Interviewer: What is the target, and where does the binder sit?

Designer: It is a bacterial protein containing an Activator of Hsp90 ATPase homologue 1/2-like C-terminal domain. A 69-residue minibinder lies across a site where strands, helices and loops mix aromatic side chains with polar groups.

Interviewer: The target sequence is MKKNLILTKERHIDATPLKVWTILTDNEWIEQWLGVQMITDWQTGSPIAFTFVYKDKEVKDKGTLLHFEAEKKLSYNYWSVFSATEDSPENYSAITFTITPEGNGILLQMTQDNIPSQVMLAHAEKNWTETLDTIKKLAEEETQWLLMNRQ

The starting binder is MTAEEIIAELMKKMDPERREKFQGLVDMVADAVKNGDERIDKAYRLQSMQQFQFVSDEEYEALEKLRNQ

Here is the predicted structure of the unmutated complex.
Amino acid sequence: MKKNLILTKERHIDATPLKVWTILTDNEWIEQWLGVQMITDWQTGSPIAFTFVYKDKEVKDKGTLLHFEAEKKLSYNYWSVFSATEDSPENYSAITFTITPEGNGILLQMTQDNIPSQVMLAHAEKNWTETLDTIKKLAEEETQWLLMNRQ
Amino acid sequence: MTAEEIIAELMKKMDPERREKFQGLVDMVADAVKNGDERIDKAYRLQSMQQFQFVSDEEYEALEKLRNQ
Repeated sequence: MKKNLILTKERHIDATPLKVWTILTDNEWIEQWLGVQMITDWQTGSPIAFTFVYKDKEVKDKGTLLHFEAEKKLSYNYWSVFSATEDSPENYSAITFTITPEGNGILLQMTQDNIPSQVMLAHAEKNWTETLDTIKKLAEEETQWLLMNRQ
Repeated sequence: MTAEEIIAELMKKMDPERREKFQGLVDMVADAVKNGDERIDKAYRLQSMQQFQFVSDEEYEALEKLRNQ
């Protein structure tokens, strides 16, 4: 019987809520931190296809949009066609991002549930650290450009 | 043991449908490493990060060993 572990990570980002929201929800940005596109109507309850092309074939994983509150909260679940598990609700992991004001920027919090083991939790922590670093870098690049404009 | 030897042993325990799916992951990791394809590497990492049930702990460790060689 697998465990249902939960990972929570946070990053301060020196950017606007709108910029971070755009990075999380616009496919031009999503592809840069997630490596796939999220194809969805962006309405709570809508299906999501997580797609990319590999060797001339489209790979499609799937999920459902669980919460969509502009500039505040994004949540979805995820199941991969590569999974050794069946496509059934208990085999999905939910990912939740929240954006809250913090100092001169925002605090981005990410939570992932339904992690099956301590080994997988450690791997998730490492991989999410890299992904959140990428999101922070993308969000702050425009800010850095504007600040460097006087140089 | 090399990542390839470990993967081969794991595959002996799989039924044909499971083996085909796992071979797909192995191929993506190997191609990403060989070609330096950052996009495919991200897709693999984030799929594994978001859906760890899709492989066992041993299968995941073997894929990571292959990815880091």

Designer: Every structure and outcome here is computed, and none has experimental confirmation.

Interviewer: Is binding better after the binder edit M49S, or not?

Designer: Not better; it is predicted to be unchanged. In helix 3, serine keeps the backbone hydrogen bond to target Gln112 and the contact with Asn127, but no longer reaches Trp128. That contact seems dispensable here. The start remains the parent, the design on which edits are made.

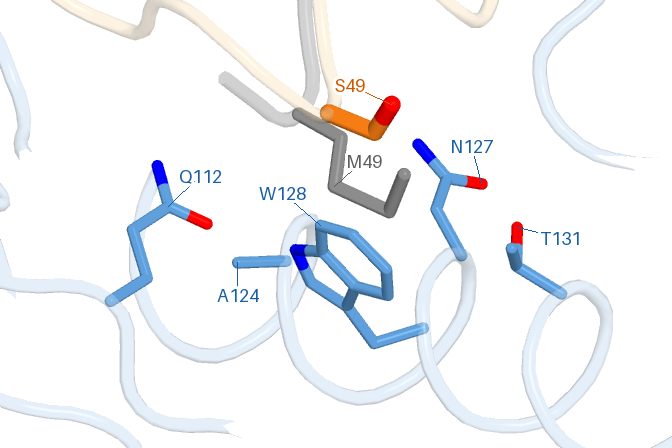
M49S beside target Gln112, Asn127 and Trp128, with the old side chain gray, the new one orange and target residues blue. These views use one predicted model apiece and draw its polar contacts as dashes; the description keeps to bonds found in a majority of the models.

Interviewer: Is binding lost with L25A, F54E and E61Q together?

Designer: Yes, predicted binding declines. In the parent, Leu25 in helix 2 rests on target Phe82, loop residue Phe54 meets target Ser83 and Ala84, and Glu61 in helix 4 hydrogen-bonds to target His123. This design cannot be placed reliably, so its contacts are unknown and no single edit takes the blame. All three are dropped.

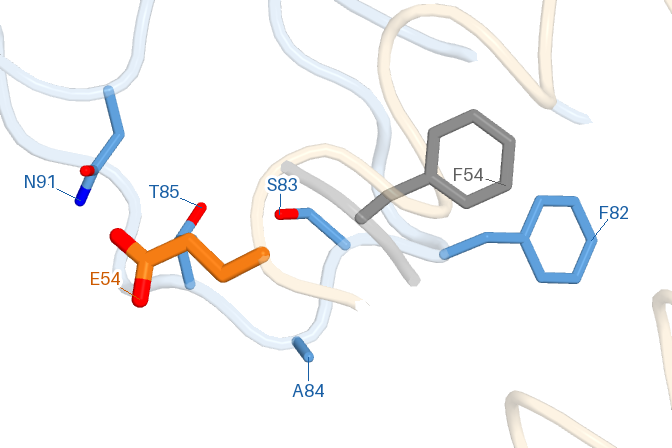
F54E laid onto the parent's pose, near target Phe82, Ser83 and Ala84.

Interviewer: What's the likely effect of D27S?

Designer: Likely no real change. This helix 2 position hydrogen-bonds to target Tyr54 through its backbone, which serine does too. Binder Arg18 loses its bond to target Phe82, and the parent stays.

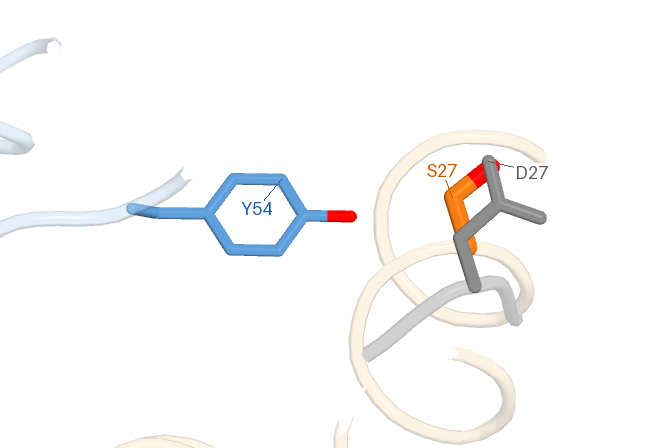
D27S next to target Tyr54.

Interviewer: Rate Q50T for its effect on binding.

Designer: Neutral, by prediction. The shorter threonine in helix 3 still touches target Tyr78, but gives up Ile95 and a hydrogen bond to Tyr76. New packing by binder Arg45 and Leu46 may compensate. Gln50 is retained.

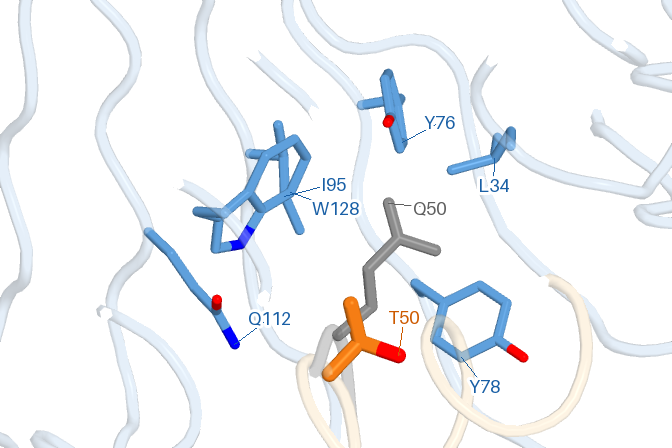
Q50T among target Tyr76, Tyr78 and Ile95.

Interviewer: How do I40V, M49V and D57H change affinity for the target?

Designer: They are expected to leave it about the same. In helix 3, Val40 keeps target Tyr54 but loses target Phe52, while Val49 keeps target Asn127 and Trp128 without bonding to Gln112. In helix 4, His57 stays against target Val119 but loses the bond to Ser117. The losses appear tolerated, but the parent stands.

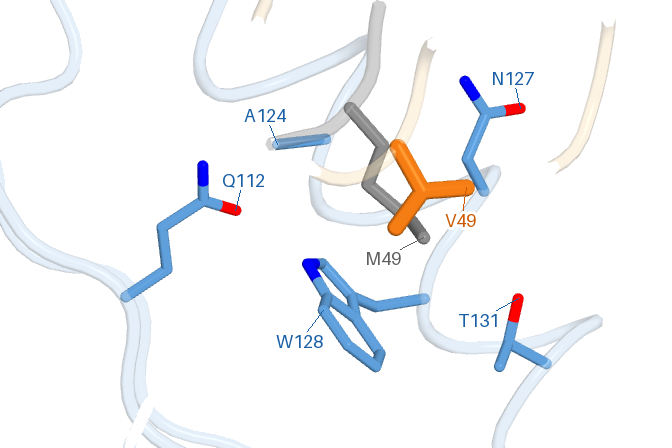
M49V near target Gln112, Asn127 and Trp128.

Interviewer: Is the F54I design expected to keep, gain or lose binding?

Designer: Expected to keep it. Isoleucine still lies against target Ser83 and adds Ser80, while the backbone bond to Ala84 disappears. One bulky hydrophobic group seems to serve about as well as another here. The edit is not adopted.

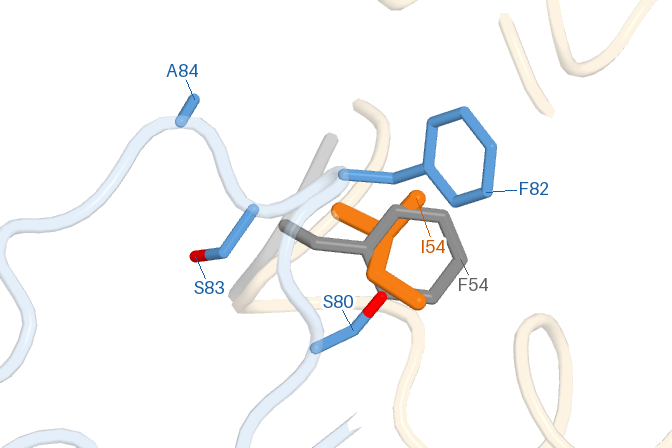
F54I beside target Ser80, Ser83 and Ala84.

Interviewer: Is binding better after R45N, or not?

Designer: Not better; modelled binding holds level. This helix 3 position trades a salt bridge with target Glu130 for contact with Asn127, so the charge pair looks inessential. The parent keeps Arg45.

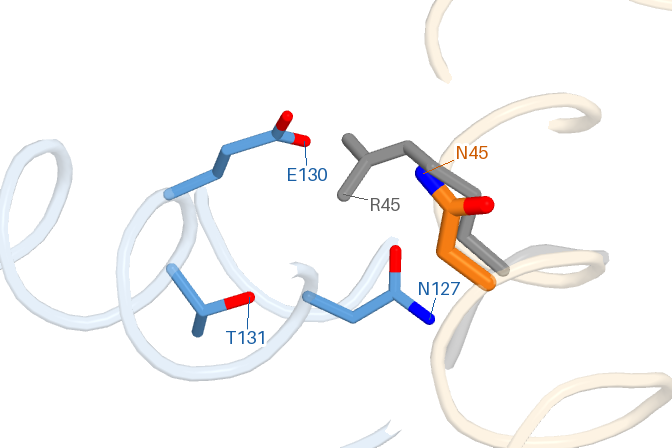
R45N with target Asn127, Glu130 and Thr131.

Interviewer: Is binding lost with D27W, K42Q and A43F?

Designer: No, it's predicted to be preserved. Trp27 lies against target Tyr54 and Lys57 in place of the backbone bond. In helix 3, Gln42 keeps target Gly35 but loses a bond to the Gln32 backbone, and Phe43 finds no steady partner where alanine touched target Phe52. The added bulk brings no net gain in this combination, and none of it carries forward.

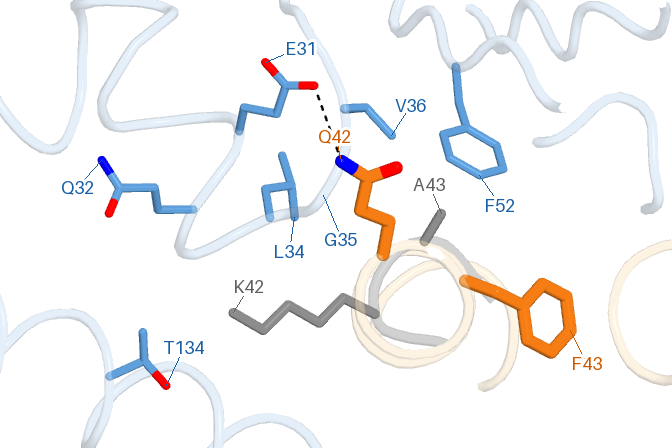
K42Q and A43F near target Gln32, Gly35 and Phe52.

Interviewer: What's the likely effect of Q47H?

Designer: Likely no real change. Histidine in helix 3 preserves the hydrogen bond to target Asp61 and the contact with target Phe52, exchanging Tyr78 for Val36. Both side chains can donate a hydrogen bond, which may explain the tie. The start is still the parent.

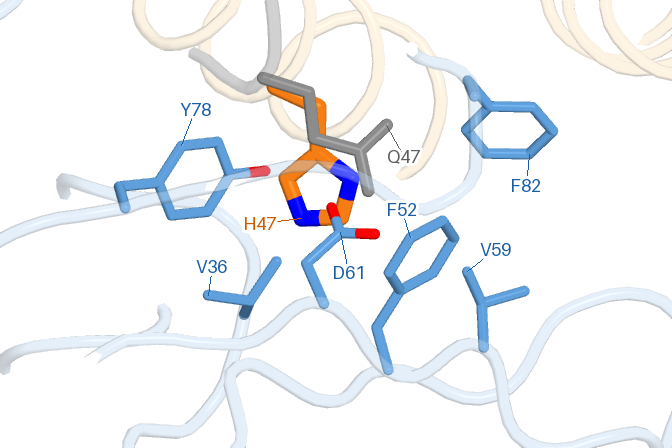
Q47H among target Val36, Phe52, Asp61 and Tyr78.

Interviewer: Rate L46S, Q47F and F54A as a combined change.

Designer: Strongly beneficial, by prediction, and this design becomes the parent. In helix 3, Leu46 touched target Leu34 and Thr131; serine stays against Leu34 and hydrogen-bonds to its backbone. Phe47 gives up the bond to target Asp61 but spreads over target Val36, Phe52, Val59, Asp61 and Phe82. Ala54 touches target Phe82 and Ser83, without the bond to Ala84. Two smaller side chains may let the binder settle better, but the edits arrive together, so none earns individual credit.

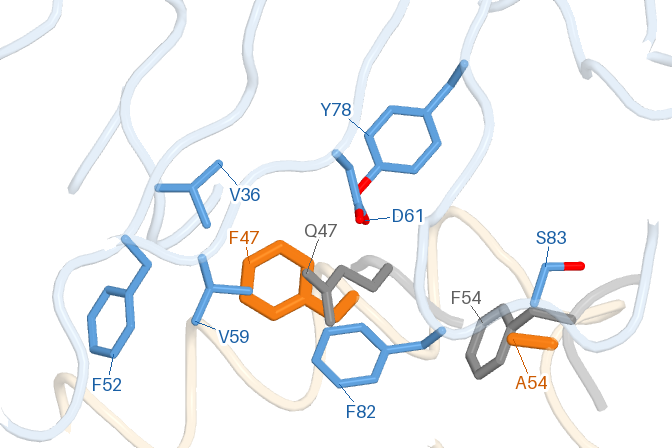
Q47F and F54A with target Val36, Phe52, Asp61, Phe82 and Ser83.

Interviewer: How does A54L change affinity for the target?

Designer: It is predicted to lower it. Leucine keeps target Phe82 and Ser83 and even regains the Ala84 backbone bond. Elsewhere, though, binder Met28, Arg45 and Phe47 lose contacts with target Phe52, Asn127 and Asp61, respectively. Bulk here may shift the rest of the interface. Ala54 stays.

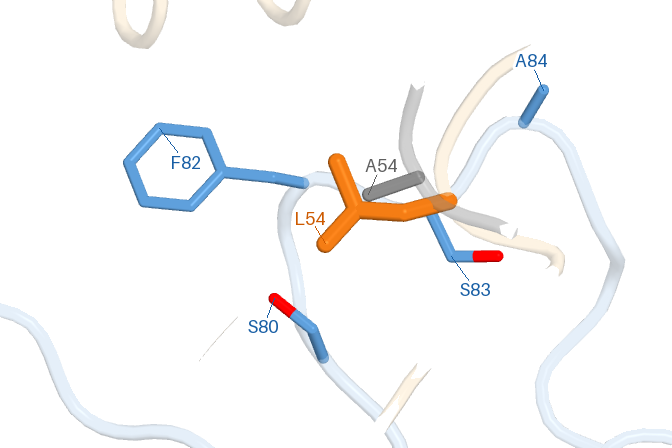
A54L beside target Phe82, Ser83 and Ala84.

Interviewer: Should the K21M design keep, gain or lose binding?

Designer: It is expected to lose a great deal. Methionine in helix 2 still rests on target Phe82, but lacks lysine's amino group and loses the hydrogen bond to the Ser83 backbone. Binder Ile40 and Lys42 also lose packing, suggesting that this bond helps position the wider interface. Lys21 is kept.

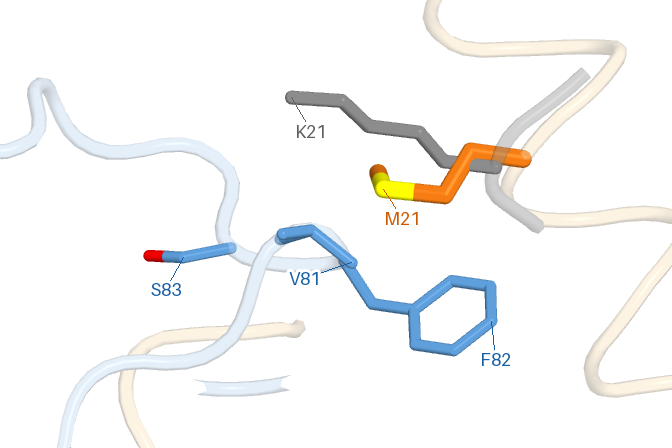
K21M near target Val81, Phe82 and Ser83.

Interviewer: Is binding better after V55L, or not?

Designer: It's worse in the prediction. Either residue at this loop position only grazes target Met120. Binder Ile40 loses contact with target Phe52, but the local contacts don't explain the decline. The edit is dropped.

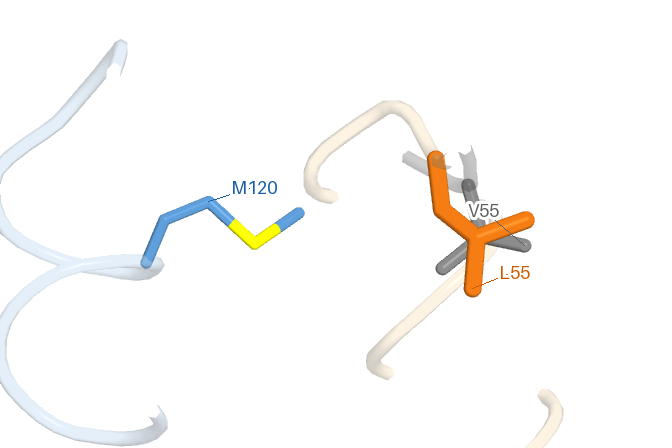
V55L next to target Met120.

Interviewer: Is binding lost with F52P?

Designer: No, a gain is predicted. The binder's loop Phe52 touched target Pro116 and Met120; proline meets Gln112, Ile115 and Met120. Its neighbours benefit too: Met49 reaches target Thr131, the Gln50 backbone bonds to target Gln112, and Gln51 bonds to target Ser83. Proline restricts the backbone and may hold this loop in a shape that suits the site. This is the new parent.

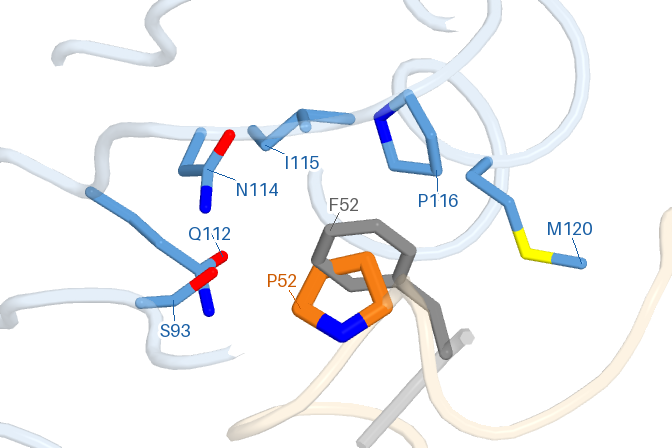
F52P among target Gln112, Ile115, Pro116 and Met120.

Interviewer: What's the likely effect of F47Q?

Designer: A gain in predicted binding, and it carries forward. In this parent, Phe47 touches just target Ser80 and Phe82. Glutamine restores the hydrogen bond to target Asp61 while lying against Tyr78 and Phe82, and binder Lys42 switches its bonding from target Gln32 to Trp33 and Thr131. A donor plausibly suits that carboxylate better than a nonpolar ring does, at least with binder Pro52 present.

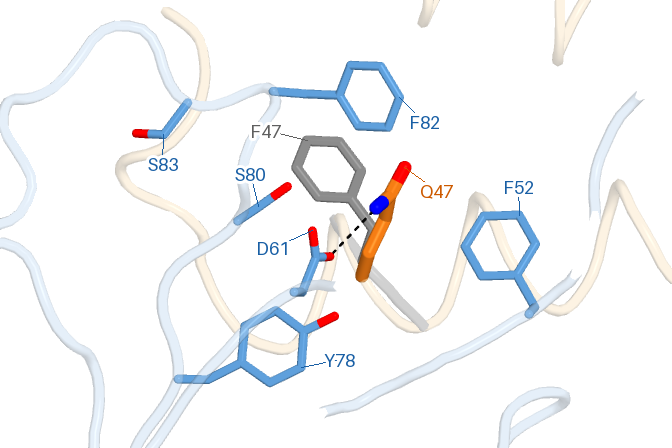
F47Q with target Asp61, Tyr78, Ser80 and Phe82.

Interviewer: Rate Q53N for its effect on binding.

Designer: Neutral, as modelled. The shorter loop amide keeps target Pro116, loses Lys2, and bonds to the backbone of Asn91 instead of Tyr92 and Asn114. The new partner seems an adequate substitute. The parent keeps Gln53.

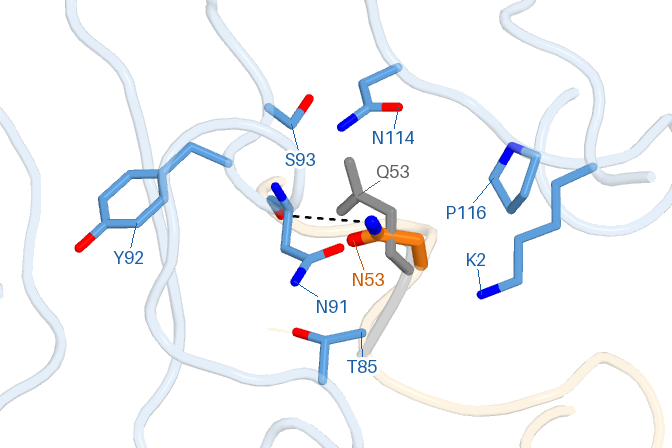
Q53N near target Asn91, Tyr92, Asn114 and Pro116.

Interviewer: Which design is best overall?

Designer: The one carrying L46S, F52P and F54A, with its original Gln47 restored. It is predicted to bind far better than the start, and its interface is modelled with confidence.

Its sequence is MTAEEIIAELMKKMDPERREKFQGLVDMVADAVKNGDERIDKAYRSQSMQQPQAVSDEEYEALEKLRNQ

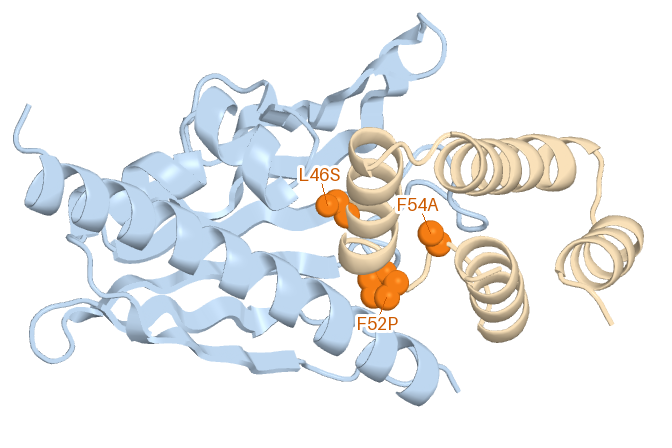
The whole final complex, with the target pale blue, the binder pale orange and the side chains that differ from the start as orange spheres.

Interviewer: What does this target want from a binder?

Designer: The predictions favor hydrogen bonds set among aromatic contacts. On helix 2, that means Lys21 reaching the backbone of target Ser83, with hydrophobic Leu25 and Met28 against target Phe82. On helix 3, they favor a donor such as Gln47 facing target Asp61, and in the following loop, a rigid Pro52 against target Ile115, Pro116 and Met120. They also favor small residues at 46 and 54, by target Leu34 and Ser83, although Ser46 is never tested alone.

Binder positions 27, 45, 49, 50 and 53 tolerate the replacements tried. The predictions argue against removing the donor at 21, putting leucine at 54 or 55, keeping phenylalanine at 47 alongside Pro52, or combining L25A, F54E and E61Q.